The target is an ImmA/IrrE family metallo-endopeptidase from Listeria monocytogenes.

Target sequence: MEMSEYIQQQIKKLVNIHETRNPFIIAKEKRILVLKEDLGEVYGYYNRVNRIKMIHLNNRFPEERQLFTCAHELCHALIHHDENTPQLSKQTIVSEWKVEKEANYFATQLLIDESHLEHYIDTIDKIISFYGLPEEMKKYL

Starting nanobody (VHH) sequence: QVQLQESGGGLVQPGGSLRLSCAASGTIFFSPLMGWYRQAPGKERELVASIIYGVSTYYAESVEGRFTISRDNVKNTLYLQMNSLKPEDTAMYYCRDNLNFSWGQGTQVTVSS

Predicted starting complex, target first:
């Protein structure tokens, strides 16, 4: 099964179960702690201490970056949960490592709910701006 | 579950103003995309205004320059300031949280002389 097909199936299951695309609500229902703290230049990261899954978000960044980062780290928490995953940052957001590409694709597909169509937004650049996604996510559209 | 409650509707004369509020409860997590929709009798529900992350706003052409959407992320409340109201603005107004597929119950706005 291709990466895109597998990730899309996981998103469909999550949305059906949780009745939301909001990664903060999904994390809460999956018993994943979401912590907001000052992380310097790091956007966020996922870790697991004992049986507790945690998503760490940098409160120094705008809310749209925190939302994207939450969705990205949620993929690690749900799909990559036993793997060492890197911190997300300006430098690592373009990583070609499989788990990072999957997390970027997951985050982008989770957050794009087609609401932009009601606003007559029809170019890739405008879609990215509309959803507040990082510019680097254009390749996943 | 996110629950939305609209308020602030009422009867107003043409040229008047109203401020609608939408309180969100059941979550401490904000949704990035919130909107106001309206539905007049016999018509389809239409988008009036939306706000993204508290900064990016979009308006239907029929209300641009007259309506202002805003949000208070601390109070988890969405607002619609409606100025220079016209009879064609008469409708039931609904708040929506797009990521949560949530609608409020609506608040009636009636503009008549």
């Amino acid at each position: 099964m291709e990466m895109s097909e597998y990730i899309q199936q996981q998103i469909k299951k999550l949305v059906n179960i949780h009745e939301t695309r909001n990664p903060f609500i999904i994390a809460k229902e999956k018993r994943i702690l979401v912590l907001k703290e000052d992380l310097g230049e790091v956007y966020g990261y996922y870790n697991r201490v004992n049986r507790i899954k945690m998503i760490h978000l940098n409160n120094r960044f705008p809310e749209e970056r925190q939302l994207f980062t939450c969705a990205h780290e949620l993929c690690h928490a749900l799909i990559h949960h036993d793997e060492n995953t890197p911190q997300l940052s300006k430098q690592t957001i373009v990583s070609e490592w499989k788990v990072e590409k999957e997390a970027n694709y997951f985050a982008t597909q989770l957050l794009i709910d087609e609401s932009h169509l009601e606003h007559y937004i029809d170019t890739i650049d405008k879609i990215i701006s509309f959803y507040g996604l990082p510019e680097e996510m254009k390749k996943y559209l | 579950q996110v629950q939305l409650q609209e308020s602030g509707g009422g009867l107003v004369q043409p040229g008047g103003s109203l401020r609608l509020s939408c309180a969100a409860s059941g979550t401490i997590f904000f949704s990035p995309l919130m909107g106001w929709y309206r539905q007049a009798p016999g018509k389809e529900r239409e988008l009036v205004a939306s706000i993204i992350y508290g900064v990016s706003t979009y308006y239907a052409e029929s209300v641009e320059g007259r309506f202002t959407i805003s949000r208070d992320n601390v109070k988890n409340t969405l607002y619609l300031q409606m100025n220079s109201l016209k009879p064609e603005d008469t409708a039931m107004y609904y708040c929506r949280d797009n990521l949560n597929f949530s609608w409020g119950q609506g608040t009636q706005v009636t503009v008549s002389s």

All structures and outcomes here were predicted by computer, and none was measured.

## Design 1: L33H

The binder's Leu33 (numbered sequentially along the chain) lay in CDR1, against the target's Phe130. The predicted affinity with L33H showed no real departure from that of the parent sequence, the best design so far, and the swap was not kept. His33 rested on the target's Tyr131 instead, so one aromatic contact may have compensated for the other.

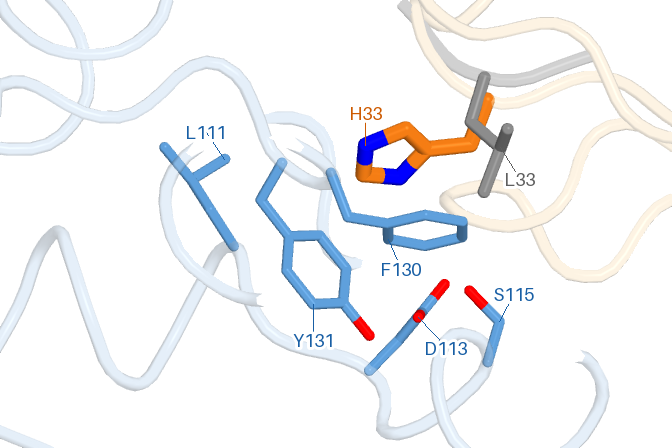
L33H, with the old side chain in gray, the new one in orange, and target residues including Phe130 and Tyr131 in blue. In every panel, a dashed line is a polar contact in that particular model; the text goes by what most predictions agree on, which may be fewer bonds.

## Design 2: L99Q

Leu99 in CDR3 lay against the target's Arg21 and Asn22, and its backbone hydrogen-bonded to Thr20 and Arg21. In the L99Q variant, the modelled interaction was greatly weakened, and leucine stayed. No reliable binding pose emerged, but glutamine may have been too polar for this site.

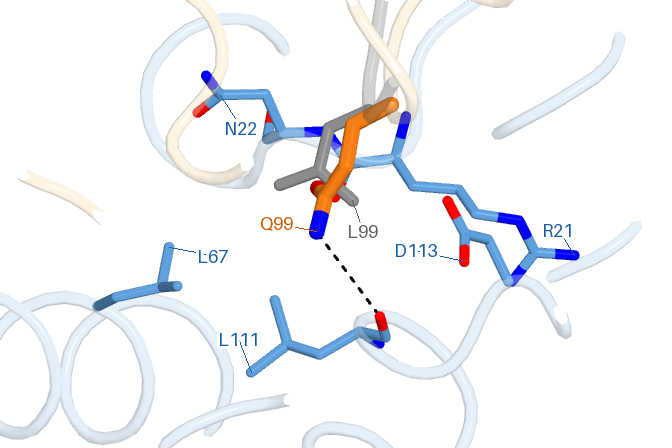
L99Q, with the target's Arg21, Asn22, Leu67 and Leu111.

## Design 3: I52T

Ile52 in CDR2 touched the target's Phe130. I52T probably made little difference to predicted binding and was not adopted. Thr52 still reached Phe130 while a few contacts shifted elsewhere, suggesting that a smaller branched side chain sufficed.

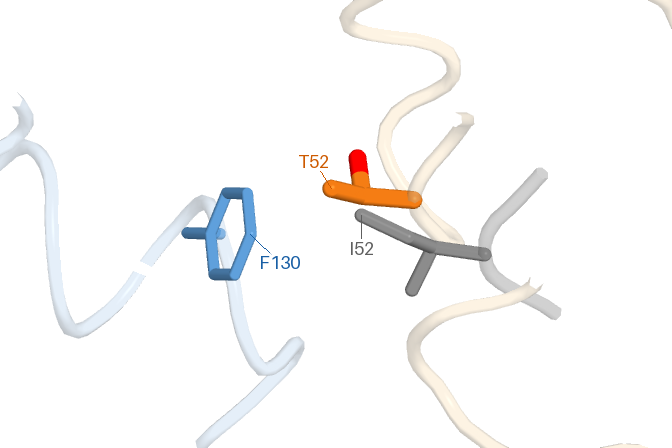
I52T, with the target's Phe130.

## Design 4: F30M

Phe30 in CDR1 only grazed the target's Asn22. The F30M variant's computed affinity stayed about level with that of the parent sequence, which was retained. Met30 found no lasting partner, so apparently neither side chain contributed much.

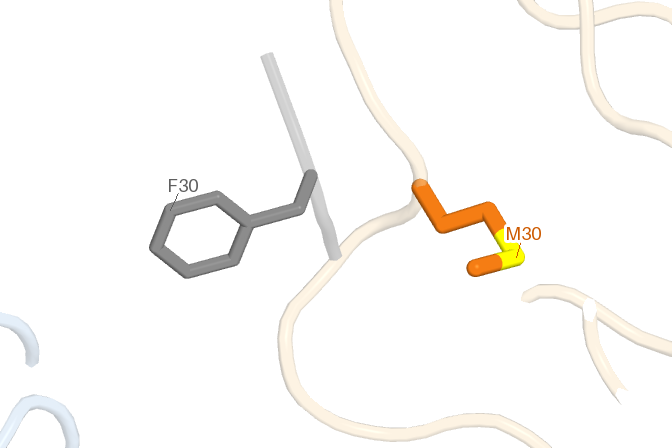
F30M, with the old binder laid onto the new pose and no target residue near enough to draw.

## Design 5: N98Y

Asn98 in CDR3 hydrogen-bonded to the target's Ser115. Once N98Y was made, the binder was expected to grip more loosely than the parent sequence, so asparagine stayed. The variant could not be placed with confidence; the ring may have been too bulky for a site suited to a short polar group.

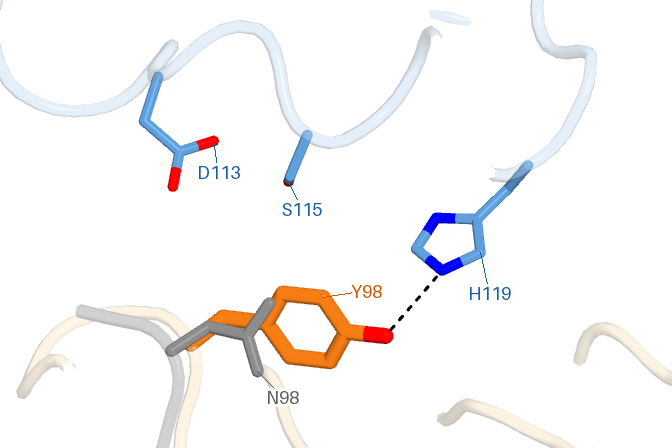
N98Y, with the target's Asp113, Ser115 and His119.

## Design 6: L33V+Y53R

The binder's Leu33 touched the target's Phe130, while Tyr53 in CDR2 lay across the target's helical Glu63, Glu64 and Leu67. Benchmarked against the parent sequence, L33V+Y53R ranked higher for predicted binding, and both swaps were carried forward.

Val33 kept the Phe130 contact. Arg53 formed a salt bridge with the target's Glu64, hydrogen-bonded to the backbone of Ser129 and rested on Gly132. The pose shifted: the binder's Leu99 gained the target's Leu67 and Leu111, while its Leu47 left His119 and its Tyr58 left Ile121 and Phe130. A positive charge beside the glutamates plausibly helped, although neither swap was tested alone.

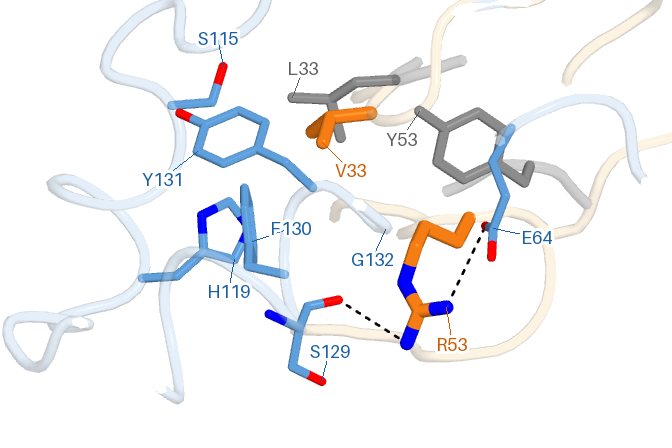
L33V+Y53R, with target residues including Glu64, Ser129, Phe130 and Gly132.

## Design 7: R53K

The binder's Arg53 linked the target's Glu64, Ser129 and Gly132. Predicted affinity with R53K declined from that of the parent sequence, and arginine was kept. Lys53 formed a salt bridge with the target's Glu63 but lost all three earlier partners. Charge alone seemed insufficient, perhaps because arginine's broad guanidinium group can bridge sites that lysine's single amine cannot.

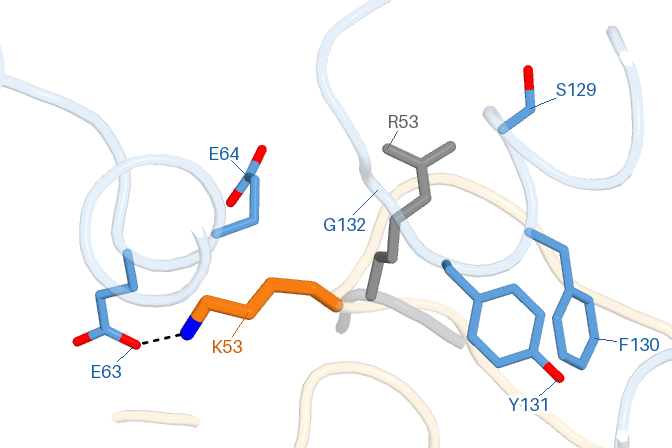
R53K, with the target's Glu63, Glu64 and Ser129 through Gly132.

## Design 8: Y58G

Tyr58 in CDR2 leaned on the target's His119. In the Y58G variant, the computed interaction was much weaker, and the swap was dropped. Gly58 made no stable contact, the binder's Arg53 lost its salt bridge to Glu64, and its Leu99 left the target's Leu111. Trading a ring for flexible glycine may have unsettled the wider interface.

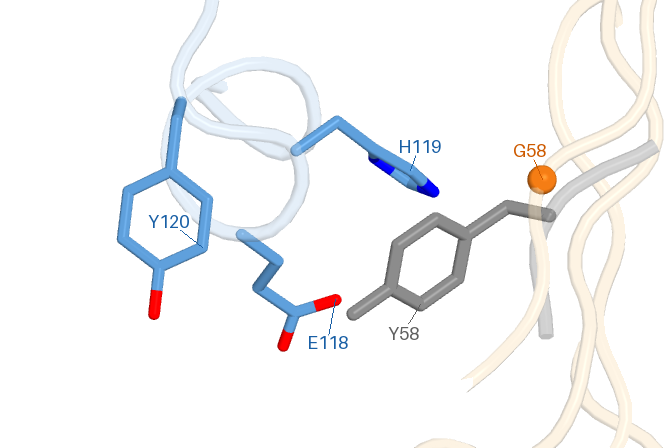
Y58G, with the target's Glu118, His119 and Tyr120.

## Design 9: S50K

Ser50 in CDR2 sat against the target's His119 and hydrogen-bonded to it. S50K was predicted to impair binding severely, so serine remained. There was no dependable pose to inspect, but a long, charged lysine probably could not fit where a small hydroxyl had.

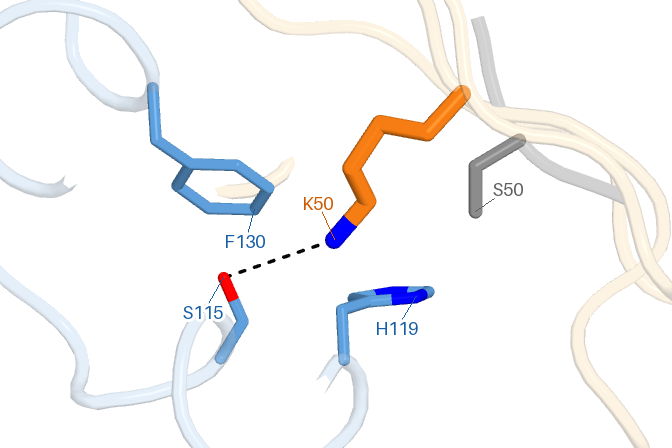
S50K, with the target's Ser115, His119 and Phe130.

## Design 10: F30N+R53Y

The binder's Phe30 now had no consistent partner, whereas its Arg53 engaged the target's Glu64, Ser129 and Gly132. The F30N+R53Y variant's modelled affinity sank below that of the parent sequence, and neither swap was kept. Asn30 brushed the target's Glu63, and Tyr53 returned to Glu63, Glu64 and Leu67. Losing arginine's polar bonds was a plausible cause, though this design could not separate the two swaps.

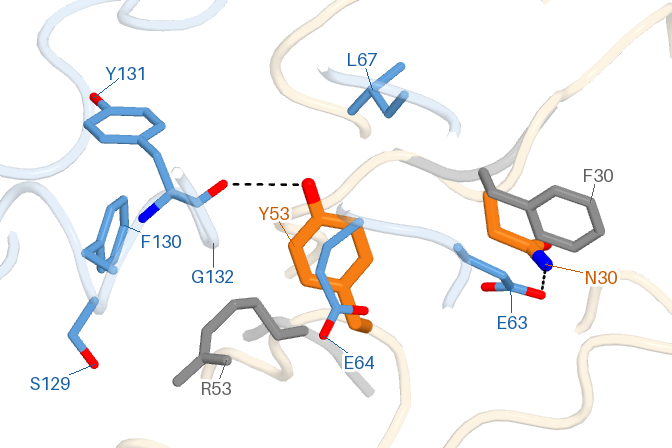
F30N+R53Y, with target residues including Glu63, Glu64, Leu67 and Ser129.

## Design 11: F30Y

F30Y added a hydroxyl to the binder's Phe30, which still lacked a lasting target contact. With this swap, the binder was predicted to grip more tightly, and the variant became the parent sequence.

Tyr30 lay across the target's Glu63, Glu64 and Leu67, the patch once covered by the binder's Tyr53, and hydrogen-bonded to Glu64. The hydroxyl likely anchored the ring against this helix. Elsewhere, the binder's Phe29 gained the target's Ile25, and its Asn100 lost a hydrogen bond to Thr20.

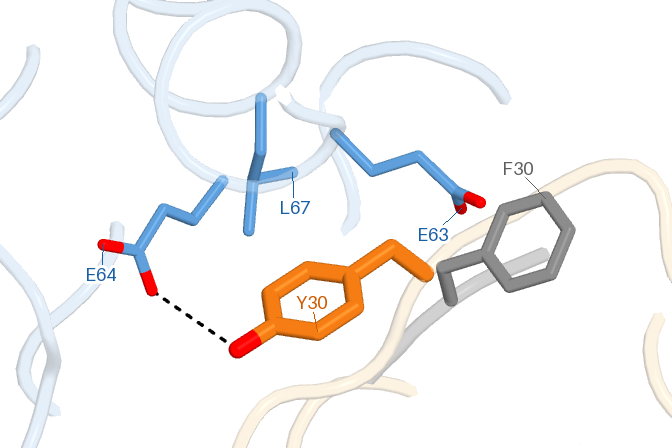
F30Y, with the target's Glu63, Glu64 and Leu67.

## Design 12: Y30N

The binder's Tyr30 covered the target's Glu63, Glu64 and Leu67. Against the parent sequence, Y30N ranked lower for computed binding, so tyrosine stayed. Asn30 held no steady contact, the binder's Phe29 lost Ile25, and its Asn100 regained the bond to Thr20. Asparagine can also donate hydrogen bonds, but it presumably lacked tyrosine's reach and flat surface.

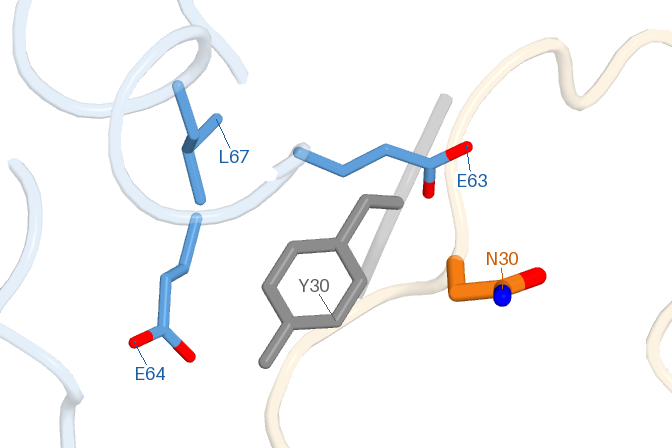
Y30N, with the target's Glu63, Glu64 and Leu67.

## Design 13: F101L

Phe101 in CDR3 touched the target's Val15 and the loop residues Glu19, Thr20 and Arg21. Predicted affinity with F101L improved on that of the parent sequence, and the swap was carried forward. Leu101 kept the loop contacts and lost Val15, so the contacts did not explain the gain. A smaller side chain may simply have fitted more comfortably.

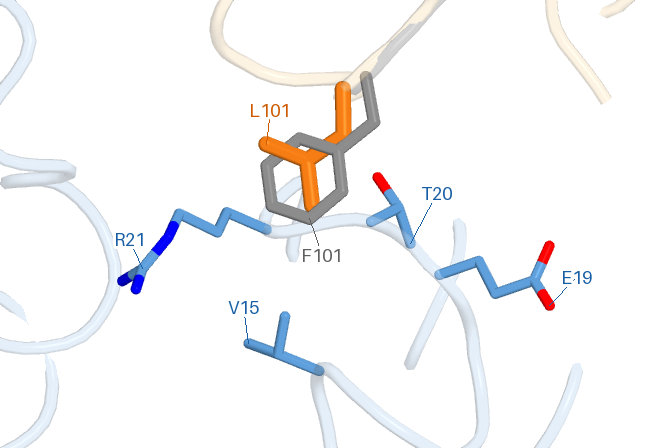
F101L, with the target's Val15, Glu19, Thr20 and Arg21.

## Design 14: L99I

The binder's Leu99 paired its backbone with those of the target's Arg21 and Asn22, and lay against both residues and Leu67. In the L99I variant, the modelled interaction was weakened, and leucine was retained.

Ile99 kept these contacts and added a backbone hydrogen bond to the target's Thr20. Some packing was gained elsewhere, while the binder's Asn100 lost a hydrogen bond to Asn22. These changes gave no clear explanation, though branching next to the backbone may have strained the loop.

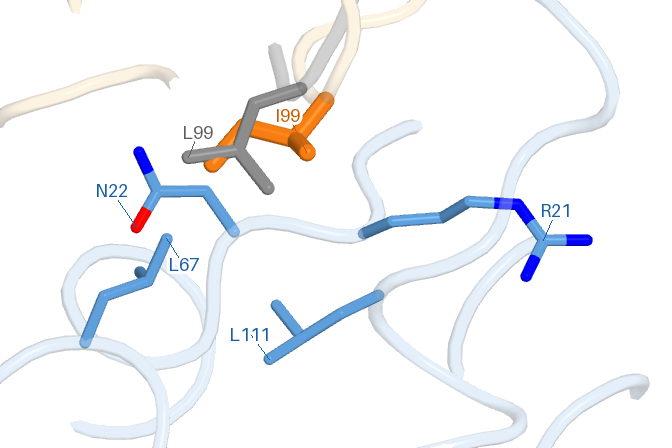
L99I, with the target's Arg21, Asn22, Leu67 and Leu111.

## Design 15: G54H

Gly54 in CDR2 had no persistent contact with the target. G54H probably made no real difference to predicted binding, and the parent sequence stood. His54 only skimmed the target's Glu63, and the binder's Arg53 gained a hydrogen bond to Ser129. The position seemed to lie at the rim of the interface, with room to spare.

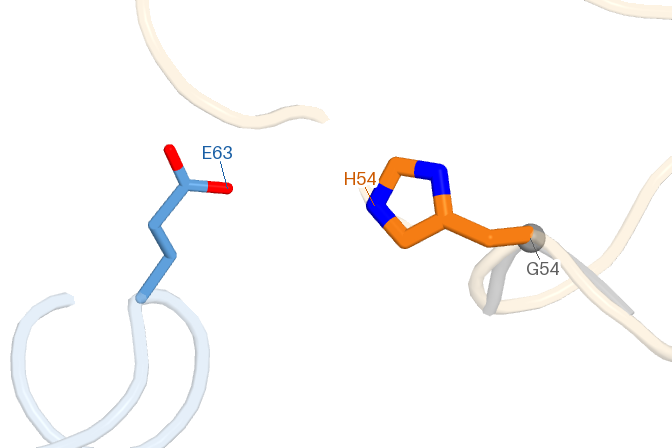
G54H, with the target's Glu63.

## What the predictions favored

The best design carried F30Y+L33V+Y53R+F101L. It ranked far above the starting nanobody for predicted binding, and its interface was modelled with confidence.

Final sequence: QVQLQESGGGLVQPGGSLRLSCAASGTIFYSPVMGWYRQAPGKERELVASIIRGVSTYYAESVEGRFTISRDNVKNTLYLQMNSLKPEDTAMYYCRDNLNLSWGQGTQVTVSS

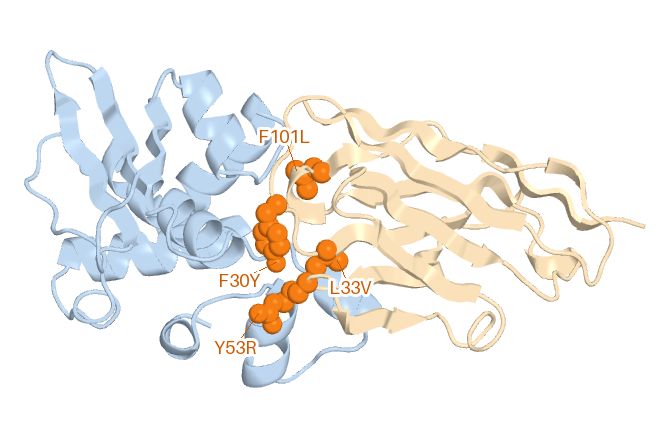
The final complex, with the target in pale blue, the binder in pale orange and the side chains changed from the start as orange spheres.

At the target's helix bearing Glu63, Glu64 and Leu67, the predictions favored long side chains with hydrogen-bonding tips: tyrosine at binder position 30 and arginine at 53. Along the target's loop from Glu19 to Asn22, they favored leucine at binder positions 99 and 101, with the backbone of 99 bonded to the loop.

Around the target's Ser115 and His119, they favored keeping the binder's small polar Asn98 and Ser50 and its aromatic Tyr58. Framework residues Tyr37 and Leu47 met the target's Glu118 but were never varied. Binder positions 33, 52 and 54 tolerated the swaps tried.

The changes to avoid most, by these predictions, were glutamine at 99, lysine at 50 and glycine at 58. Tyrosine at 98 and asparagine at 30 were also disfavored, as were even the conservative swaps R53K and L99I.